Fitting a minibinder to a GGDEF domain

A methionine, set in a loop between a proline and an isoleucine, sat at the centre of this site on a GGDEF domain-containing protein from Thermoprotei. A 63-residue minibinder faced it with its first and third helices. All structures and outcomes here were computed, and real binding may differ.

The target sequence was: MNTKGYGKLVEGTVIVLDLDKFKKVTKERGFNEYKPNIITGTLTHLVENFVRKWNAYVLYGLDYSRGTEEAVIIIPMIKPEEVLGDLEKIRREIEKLGATLSIGVSYGVIVNIKARNRREAYENITVKNALKALREAKRKGGNRIVIK

The starting binder was: MSSSSSLSEEQKKILLDALYKYLKKASDSPKGREFFEEFKKKGEKMSLEEMYEFYEEFKKEVQ

The predicted pose of the binder on its target:
Amino acid sequence: MNTKGYGKLVEGTVIVLDLDKFKKVTKERGFNEYKPNIITGTLTHLVENFVRKWNAYVLYGLDYSRGTEEAVIIIPMIKPEEVLGDLEKIRREIEKLGATLSIGVSYGVIVNIKARNRREAYENITVKNALKALREAKRKGGNRIVIK
Amino acid sequence: MSSSSSLSEEQKKILLDALYKYLKKASDSPKGREFFEEFKKKGEKMSLEEMYEFYEEFKKEVQ
């Protein structure tokens, strides 16, 4: 029973999403940075629905009081290709509102499902790889999904 | 397996929590409920390999 599974590690999909150039958008639209707005509030709902659908964990982000600008999401045992369609739907919904969203995705070992702050969230190597994917998405002009 | 802080123990906790959620969501069906109830009884005693095998059987039978 144990011979092939000995040393097996939990793997999963890590998703890092971030609104593109959002400080600039906030100024241009006259949004109050201390309250939710249509864009950050919509992203909160979209992420909440995604997390519920996939039984995911929010390692960082998901802010109900100010609205969500970024989030780090972990889904144990689920492969990136399984969630790509839903991530694309999120990206398109934000695009309809006049903003854009970049998404980085990676697959690898999951060593924690909780983080107390942004620094802790990014200490995981699989999260770091998703962040690298996000940075590539932004370098290519944003408003896209990159998987590494 | 070490006493309280090994990577294997942390990996087991992650998988236990994830499987609990996945199986609970599927428990609306009679077959899914059978898997969920069995996991509640036995899951904490399973090894990582046993949990993966349980999950594969669940996927085959329910999904």

Each step mutated the template, meaning the best design up to that point, and was compared with it.

We began with L15->F in the binder's first helix, where leucine rested against the target's V10 and that central methionine, M77. Placed in the template, it shifted predicted binding unfavorably. The complex could no longer be modelled reliably, perhaps because the ring needed more room than was available.

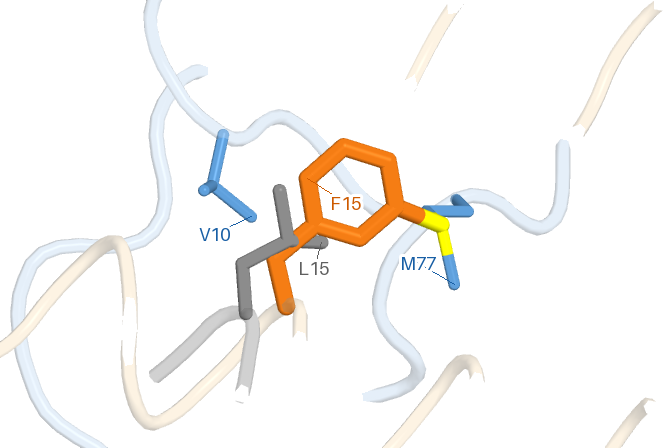
L15->F beside the target's V10 and M77, with the old side chain gray, the new one orange and target residues blue. Each close-up shows one of several predicted models, with close polar atoms joined by dashes; some don't hold up in repeat predictions, and the text doesn't count them.

Next came D17->F with K21->Q. The aspartate hydrogen-bonded to the target's Y57, and the lysine lay against N55 and Y57. In simulations, this variant was predicted to bind less favorably than the template. Its placement was uncertain; phenylalanine could not supply the aspartate's hydrogen bond, but either mutation might have been responsible.

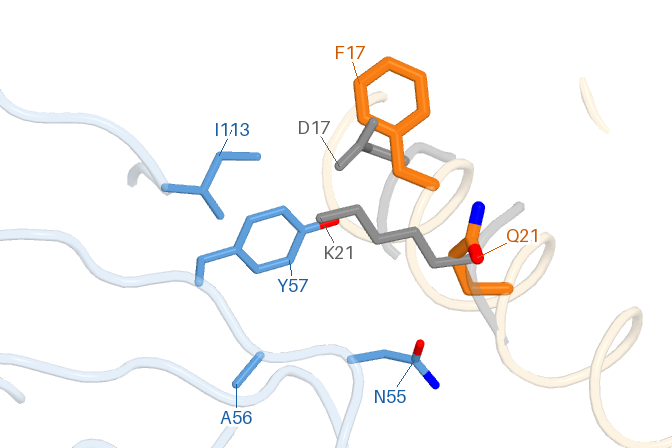
D17->F and K21->Q near the target's N55, Y57 and I113.

E50->W changed a third-helix glutamate that had no lasting contact with the target. With it, predicted binding appeared greatly diminished. No trustworthy arrangement emerged, and the contacts offered no explanation.

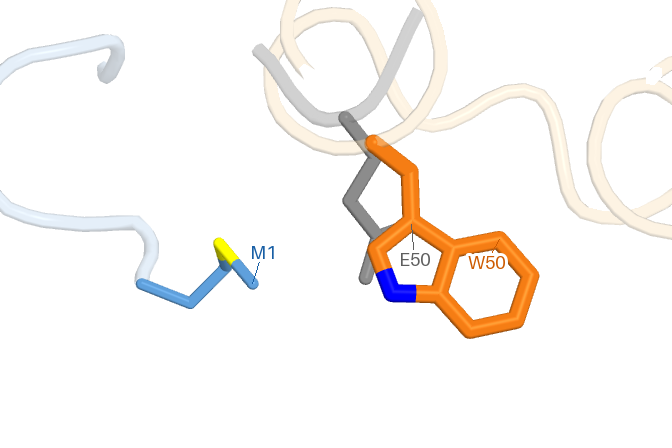
E50->W near the target's M1, with the variant laid onto the template's pose.

The following step paired Q11->R with L19->I. The glutamine touched the target's L9 and V10 and hydrogen-bonded to the backbone of V10 and I110, while the leucine met M77. According to the prediction, the pair made the binder worse at holding the target. The docking became uncertain. Arginine may have failed to replace an amide that bridged two loops, though it was never tested alone.

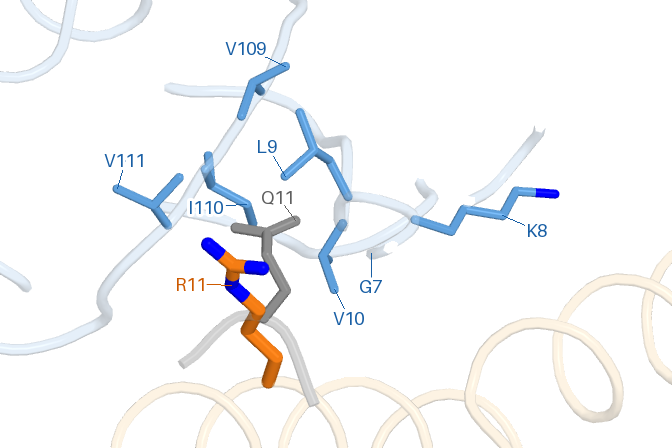
Q11->R among the target's L9, V10, I110 and V111.

L15->A returned to the leucine against the target's V10 and M77. The modelled verdict was a probable improvement. Alanine only grazed those residues, but the binder's I14 now reached P76 and its L48 reached V10, while a few other contacts lapsed. Taken with the phenylalanine result, this suggested that a small side chain let the helices settle more comfortably. This became the template.

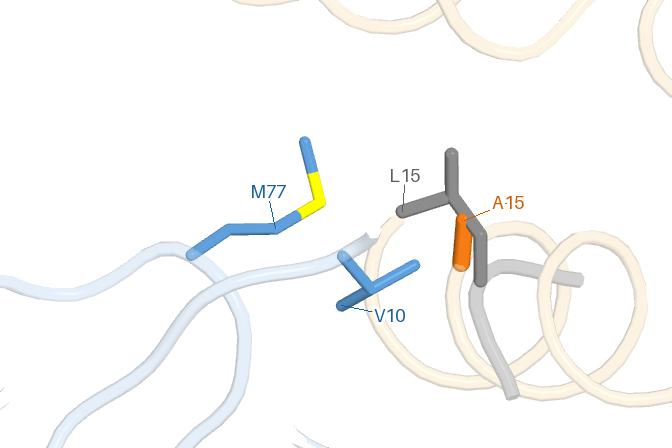
L15->A beside the target's V10 and M77.

Then came L7->F and Y22->R. The leucine had no regular partner; the tyrosine lay against the target's N55, P76 and I78 and hydrogen-bonded to the P76 backbone. For this pair, predicted binding was higher. F7 found the target's L9, and R22 kept the backbone bond and the contacts with N55 and I78. The added greasy contact may have helped, but the credit could not be divided. Both were carried forward.

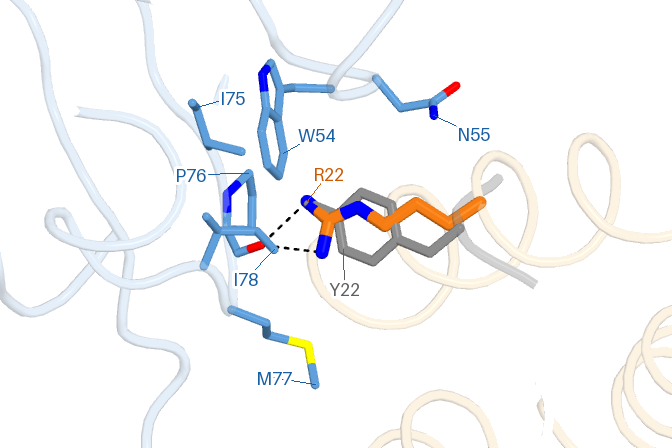
Y22->R near the target's N55, P76 and I78.

K21->T and K25->H replaced two lysines, the first touching the target's N55 and the second bonding to the backbone of R52 and K53. Together they shifted computed binding very unfavorably. T21 still touched N55, but H25 found no steady partner, and the binder's D17 stopped resting on Y57. Losing those bonds without a replacement may have contributed.

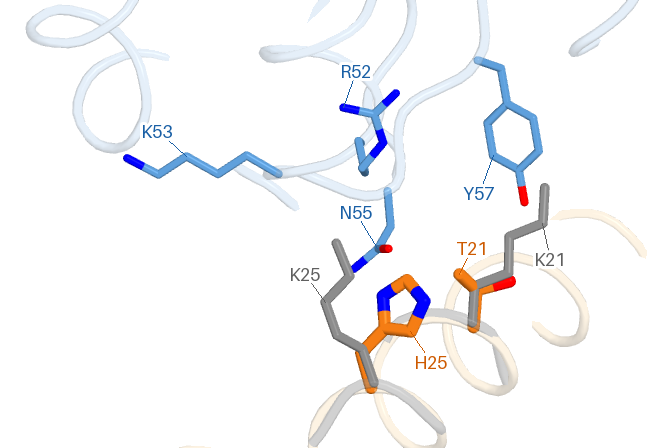
K21->T and K25->H near the target's R52, K53, N55 and Y57.

L19->V and K59->R altered the leucine on the target's M77 and a third-helix lysine that only brushed E82. In simulations, the variant was predicted to bind more favorably than the template. Valine kept the M77 contact, and arginine formed a salt bridge with E82. That charge pair was a plausible reason, though valine may have shared in the gain. We kept both.

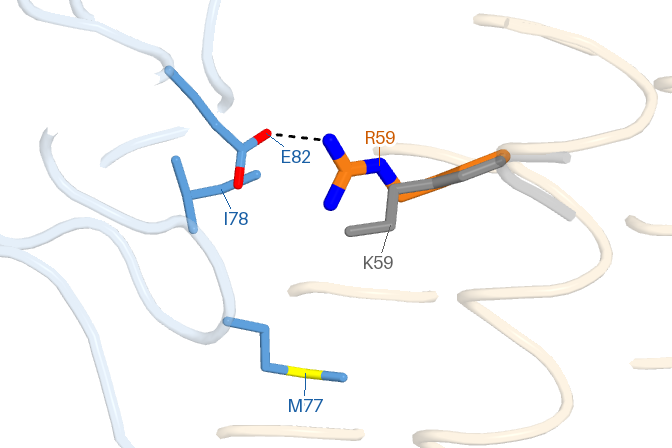
K59->R near the target's M77, I78 and E82.

D17->L came with A18->I. The aspartate bonded to the target's Y57, while the alanine touched P76 and bonded to Y57 through its own backbone. In their presence, modelled binding appeared diminished. Both new residues touched Y57, and I18 also met P76 and M77, but both hydrogen bonds to Y57 disappeared. Extra hydrophobic contact apparently did not repay that loss.

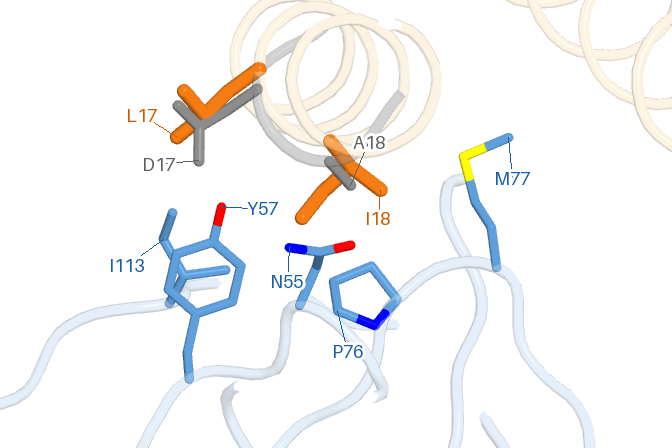
D17->L and A18->I near the target's Y57, P76 and M77.

Y55->R replaced a third-helix tyrosine lying on the target's M77. According to the prediction, it made the binder much worse at holding the target. The model could not place the binder with confidence. A flat aromatic ring probably suited methionine better than a flexible, charged chain did.

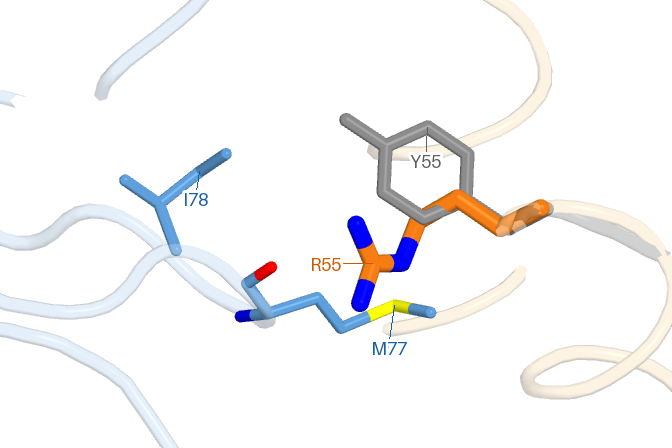
Y55->R near the target's M77 and I78, with the variant laid onto the template's pose.

L48->F changed the third-helix leucine nestled against the target's K8, L9 and V10. The computed result was a probable impairment, and a large one. No dependable complex was found, suggesting that this loop accommodated leucine but not a broader, rigid ring.

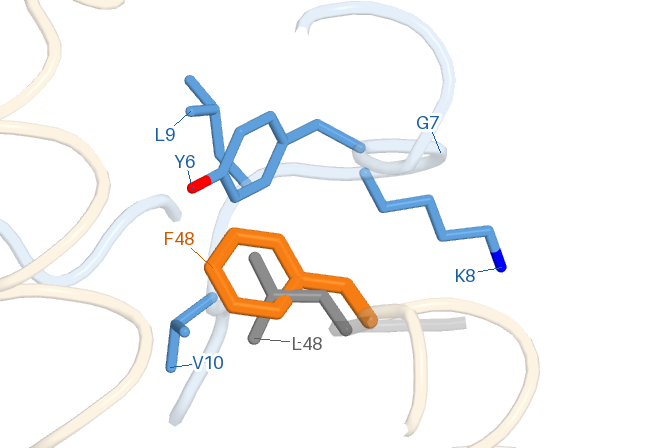
L48->F beside the target's K8, L9 and V10.

F7->W enlarged the ring that now touched the target's L9 and V111. For this mutation, predicted binding was lower. Tryptophan met the same two residues, so its bulk bought no new partner, and the contacts did not explain the decline.

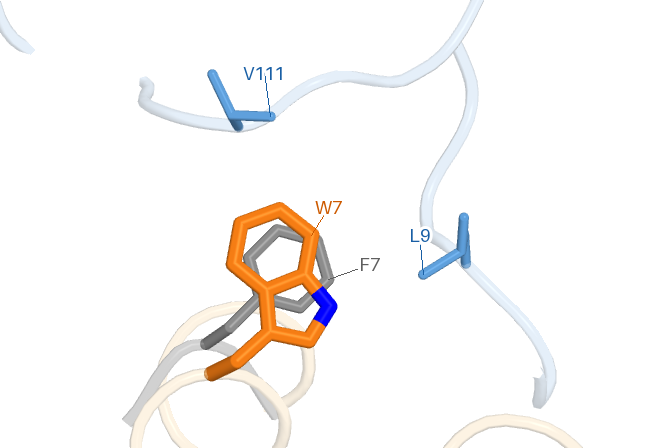
F7->W beside the target's L9 and V111.

R22->T shortened the residue that lay against the target's N55 and I78 and bonded to the P76 backbone. In the template, it shifted predicted binding sharply for the worse. Threonine scarcely reached N55 and lost the other two partners. Since tyrosine and arginine had both spanned this gap, length seemed to matter.

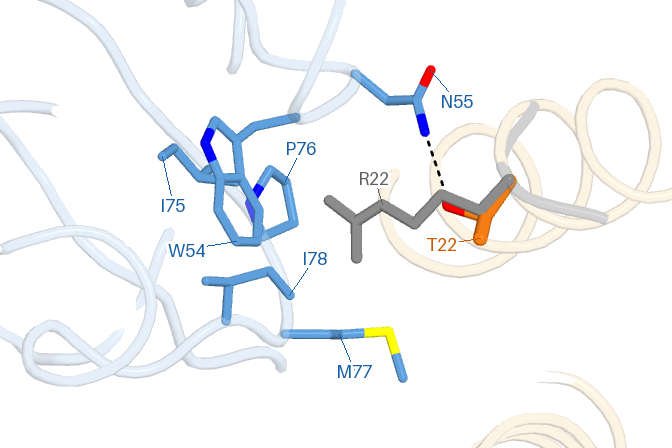
R22->T near the target's N55, P76 and I78.

D17->E was combined with Y55->R, changing the aspartate bonded to the target's Y57 and the tyrosine on M77. In simulations, this variant was expected to bind far less favorably than the template, with no settled position on the target. Y55->R had done as much alone, so little could be learned about glutamate.

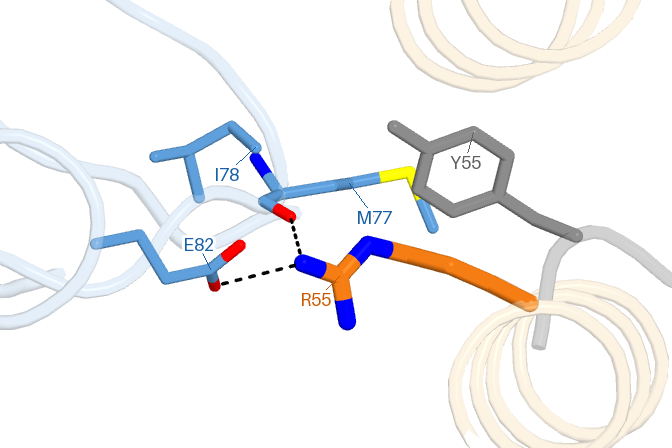
Y55->R near the target's M77, I78 and E82.

Next were A18->Y and K25->T. The alanine touched the target's P76 and bonded to Y57 through its backbone; the lysine bonded to the backbone of R52 and K53. With these mutations, predicted binding appeared enhanced. Y18 spread across N55, Y57 and the stretch from I75 to I78, kept the Y57 bond, and added one to the W54 backbone.

T25 bonded to the target's N55, the binder's K21 gained a bond to the N55 backbone, and R22 moved its bond from the backbone of P76 to that of K53. Tyrosine plausibly offered both a ring to fill the space and a hydroxyl to anchor it, although its effect was not isolated. The pair entered the template.

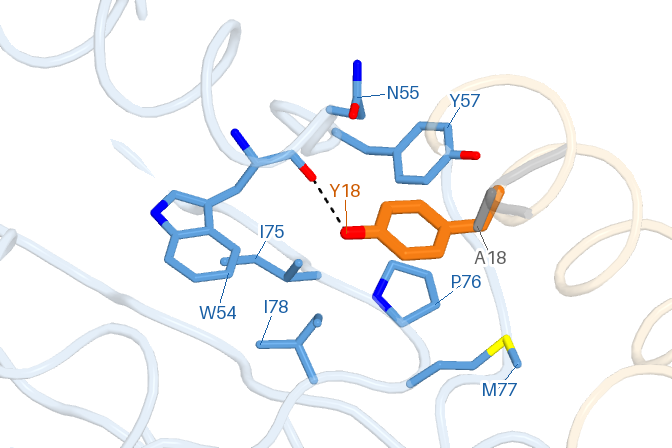
A18->Y among the target's W54, N55, Y57 and I75 to I78.

On this template, Y55->R again replaced the tyrosine on the target's M77. According to the prediction, it left the binder worse at holding the target, though less drastically than before. Arginine did lie against M77 this time. Perhaps the neighboring Y18 steadied the complex, but the aromatic ring still seemed the better partner.

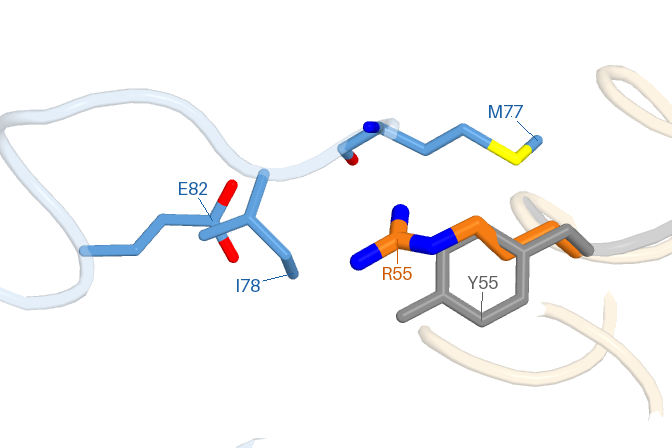
Y55->R beside the target's M77, I78 and E82.

A15->H and R59->K changed the alanine grazing the target's V10 and M77 and the arginine paired with E82. The modelled outcome was a probable, severe impairment. Lysine kept the salt bridge. Histidine pressed against V10 and M77, while the binder's I14, Y18 and L48 each lost a contact. Crowding at position 15 would fit the earlier results, though the lysine could not be cleared.

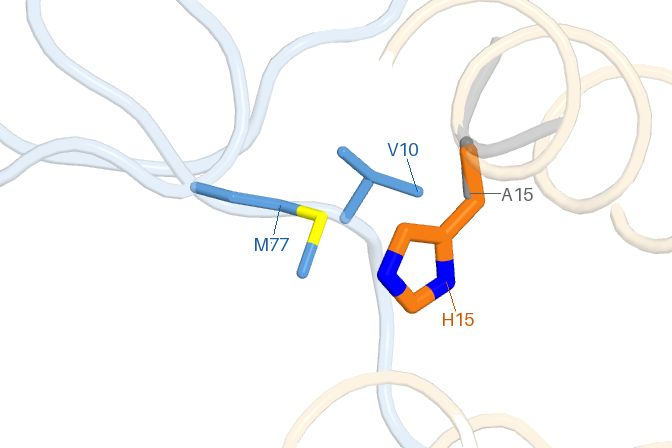
A15->H beside the target's V10 and M77.

Y18->Q and Y55->K replaced two tyrosines, one spread over the target's loops around N55 and P76, the other on M77. For this pair, computed binding was much lower. Glutamine bonded to the backbone of W54 and P76 but covered less surface, and lysine bonded to the M77 backbone and paired with E82. These polar links evidently could not make up for losing both rings.

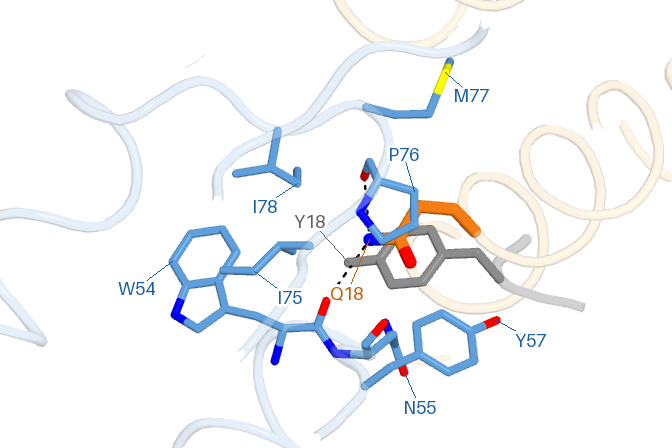
Y18->Q among the target's W54, Y57, P76 and M77.

K21->V was joined by Y52->M. The lysine touched the target's N55 and Y57 and bonded to the N55 backbone; the tyrosine touched K8 and M77 and bonded to the backbone of L9 and E11. Together they shifted predicted binding unfavorably. Valine retained only its N55 contact, and methionine touched K8, V10 and M77. Neither replaced the hydrogen bonds, and the binder's bonds to Y57 also vanished, which probably explained the decline.

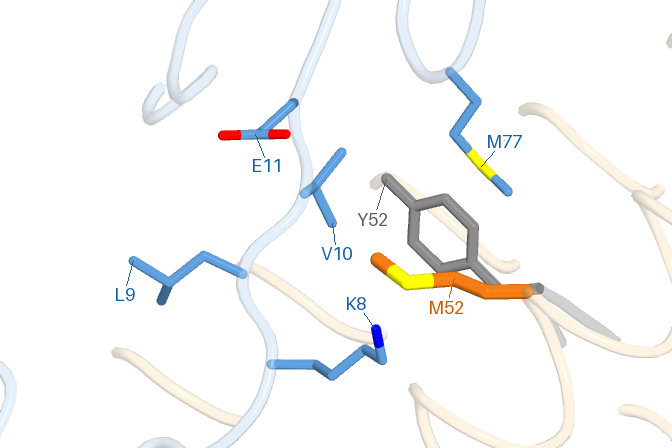
Y52->M near the target's K8, L9, V10, E11 and M77.

The best design overall therefore carried L7->F, L15->A, A18->Y, L19->V, Y22->R, K25->T and K59->R. It was predicted to bind far better than the starting design, with a confidently modelled interface.

Its sequence was: MSSSSSFSEEQKKIALDYVYKRLKTASDSPKGREFFEEFKKKGEKMSLEEMYEFYEEFRKEVQ

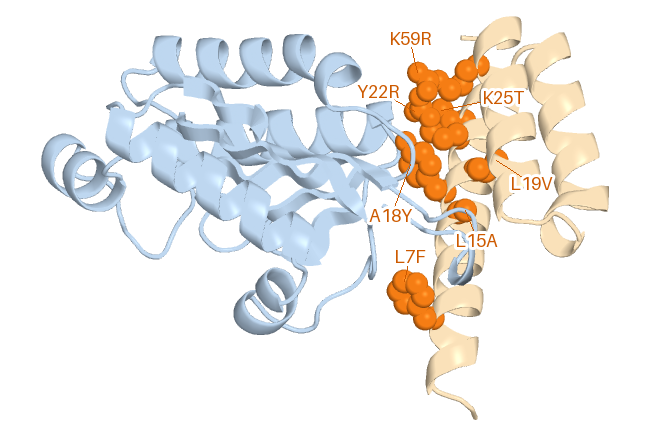
The final complex, with the target pale blue, the binder pale orange and side chains that differ from the start as orange spheres.

So what did this target want? The predictions favored aromatic cover around its M77, from the binder's Y18, Y52 and Y55, with V19 alongside. Hydrophobic residues needed the appropriate size: alanine at binder position 15, leucine at 48 and phenylalanine rather than tryptophan at 7. The binder's I14, never varied, lay against the target's P76 and I110 to I113.

Around that core, the favored designs kept polar partners: binder Q11 for the target's V10 and I110 backbone, D17 for Y57, K21 and T25 for N55, a long arginine at 22 for the nearby backbone, and R59 for E82. Most of these preferences came from paired mutations and remained tentative. The predictions argued against bulky rings at binder positions 15, 48 and 50, a short residue at 22, a positive charge in place of Y55, and trading hydrogen bonds for hydrophobic contact alone.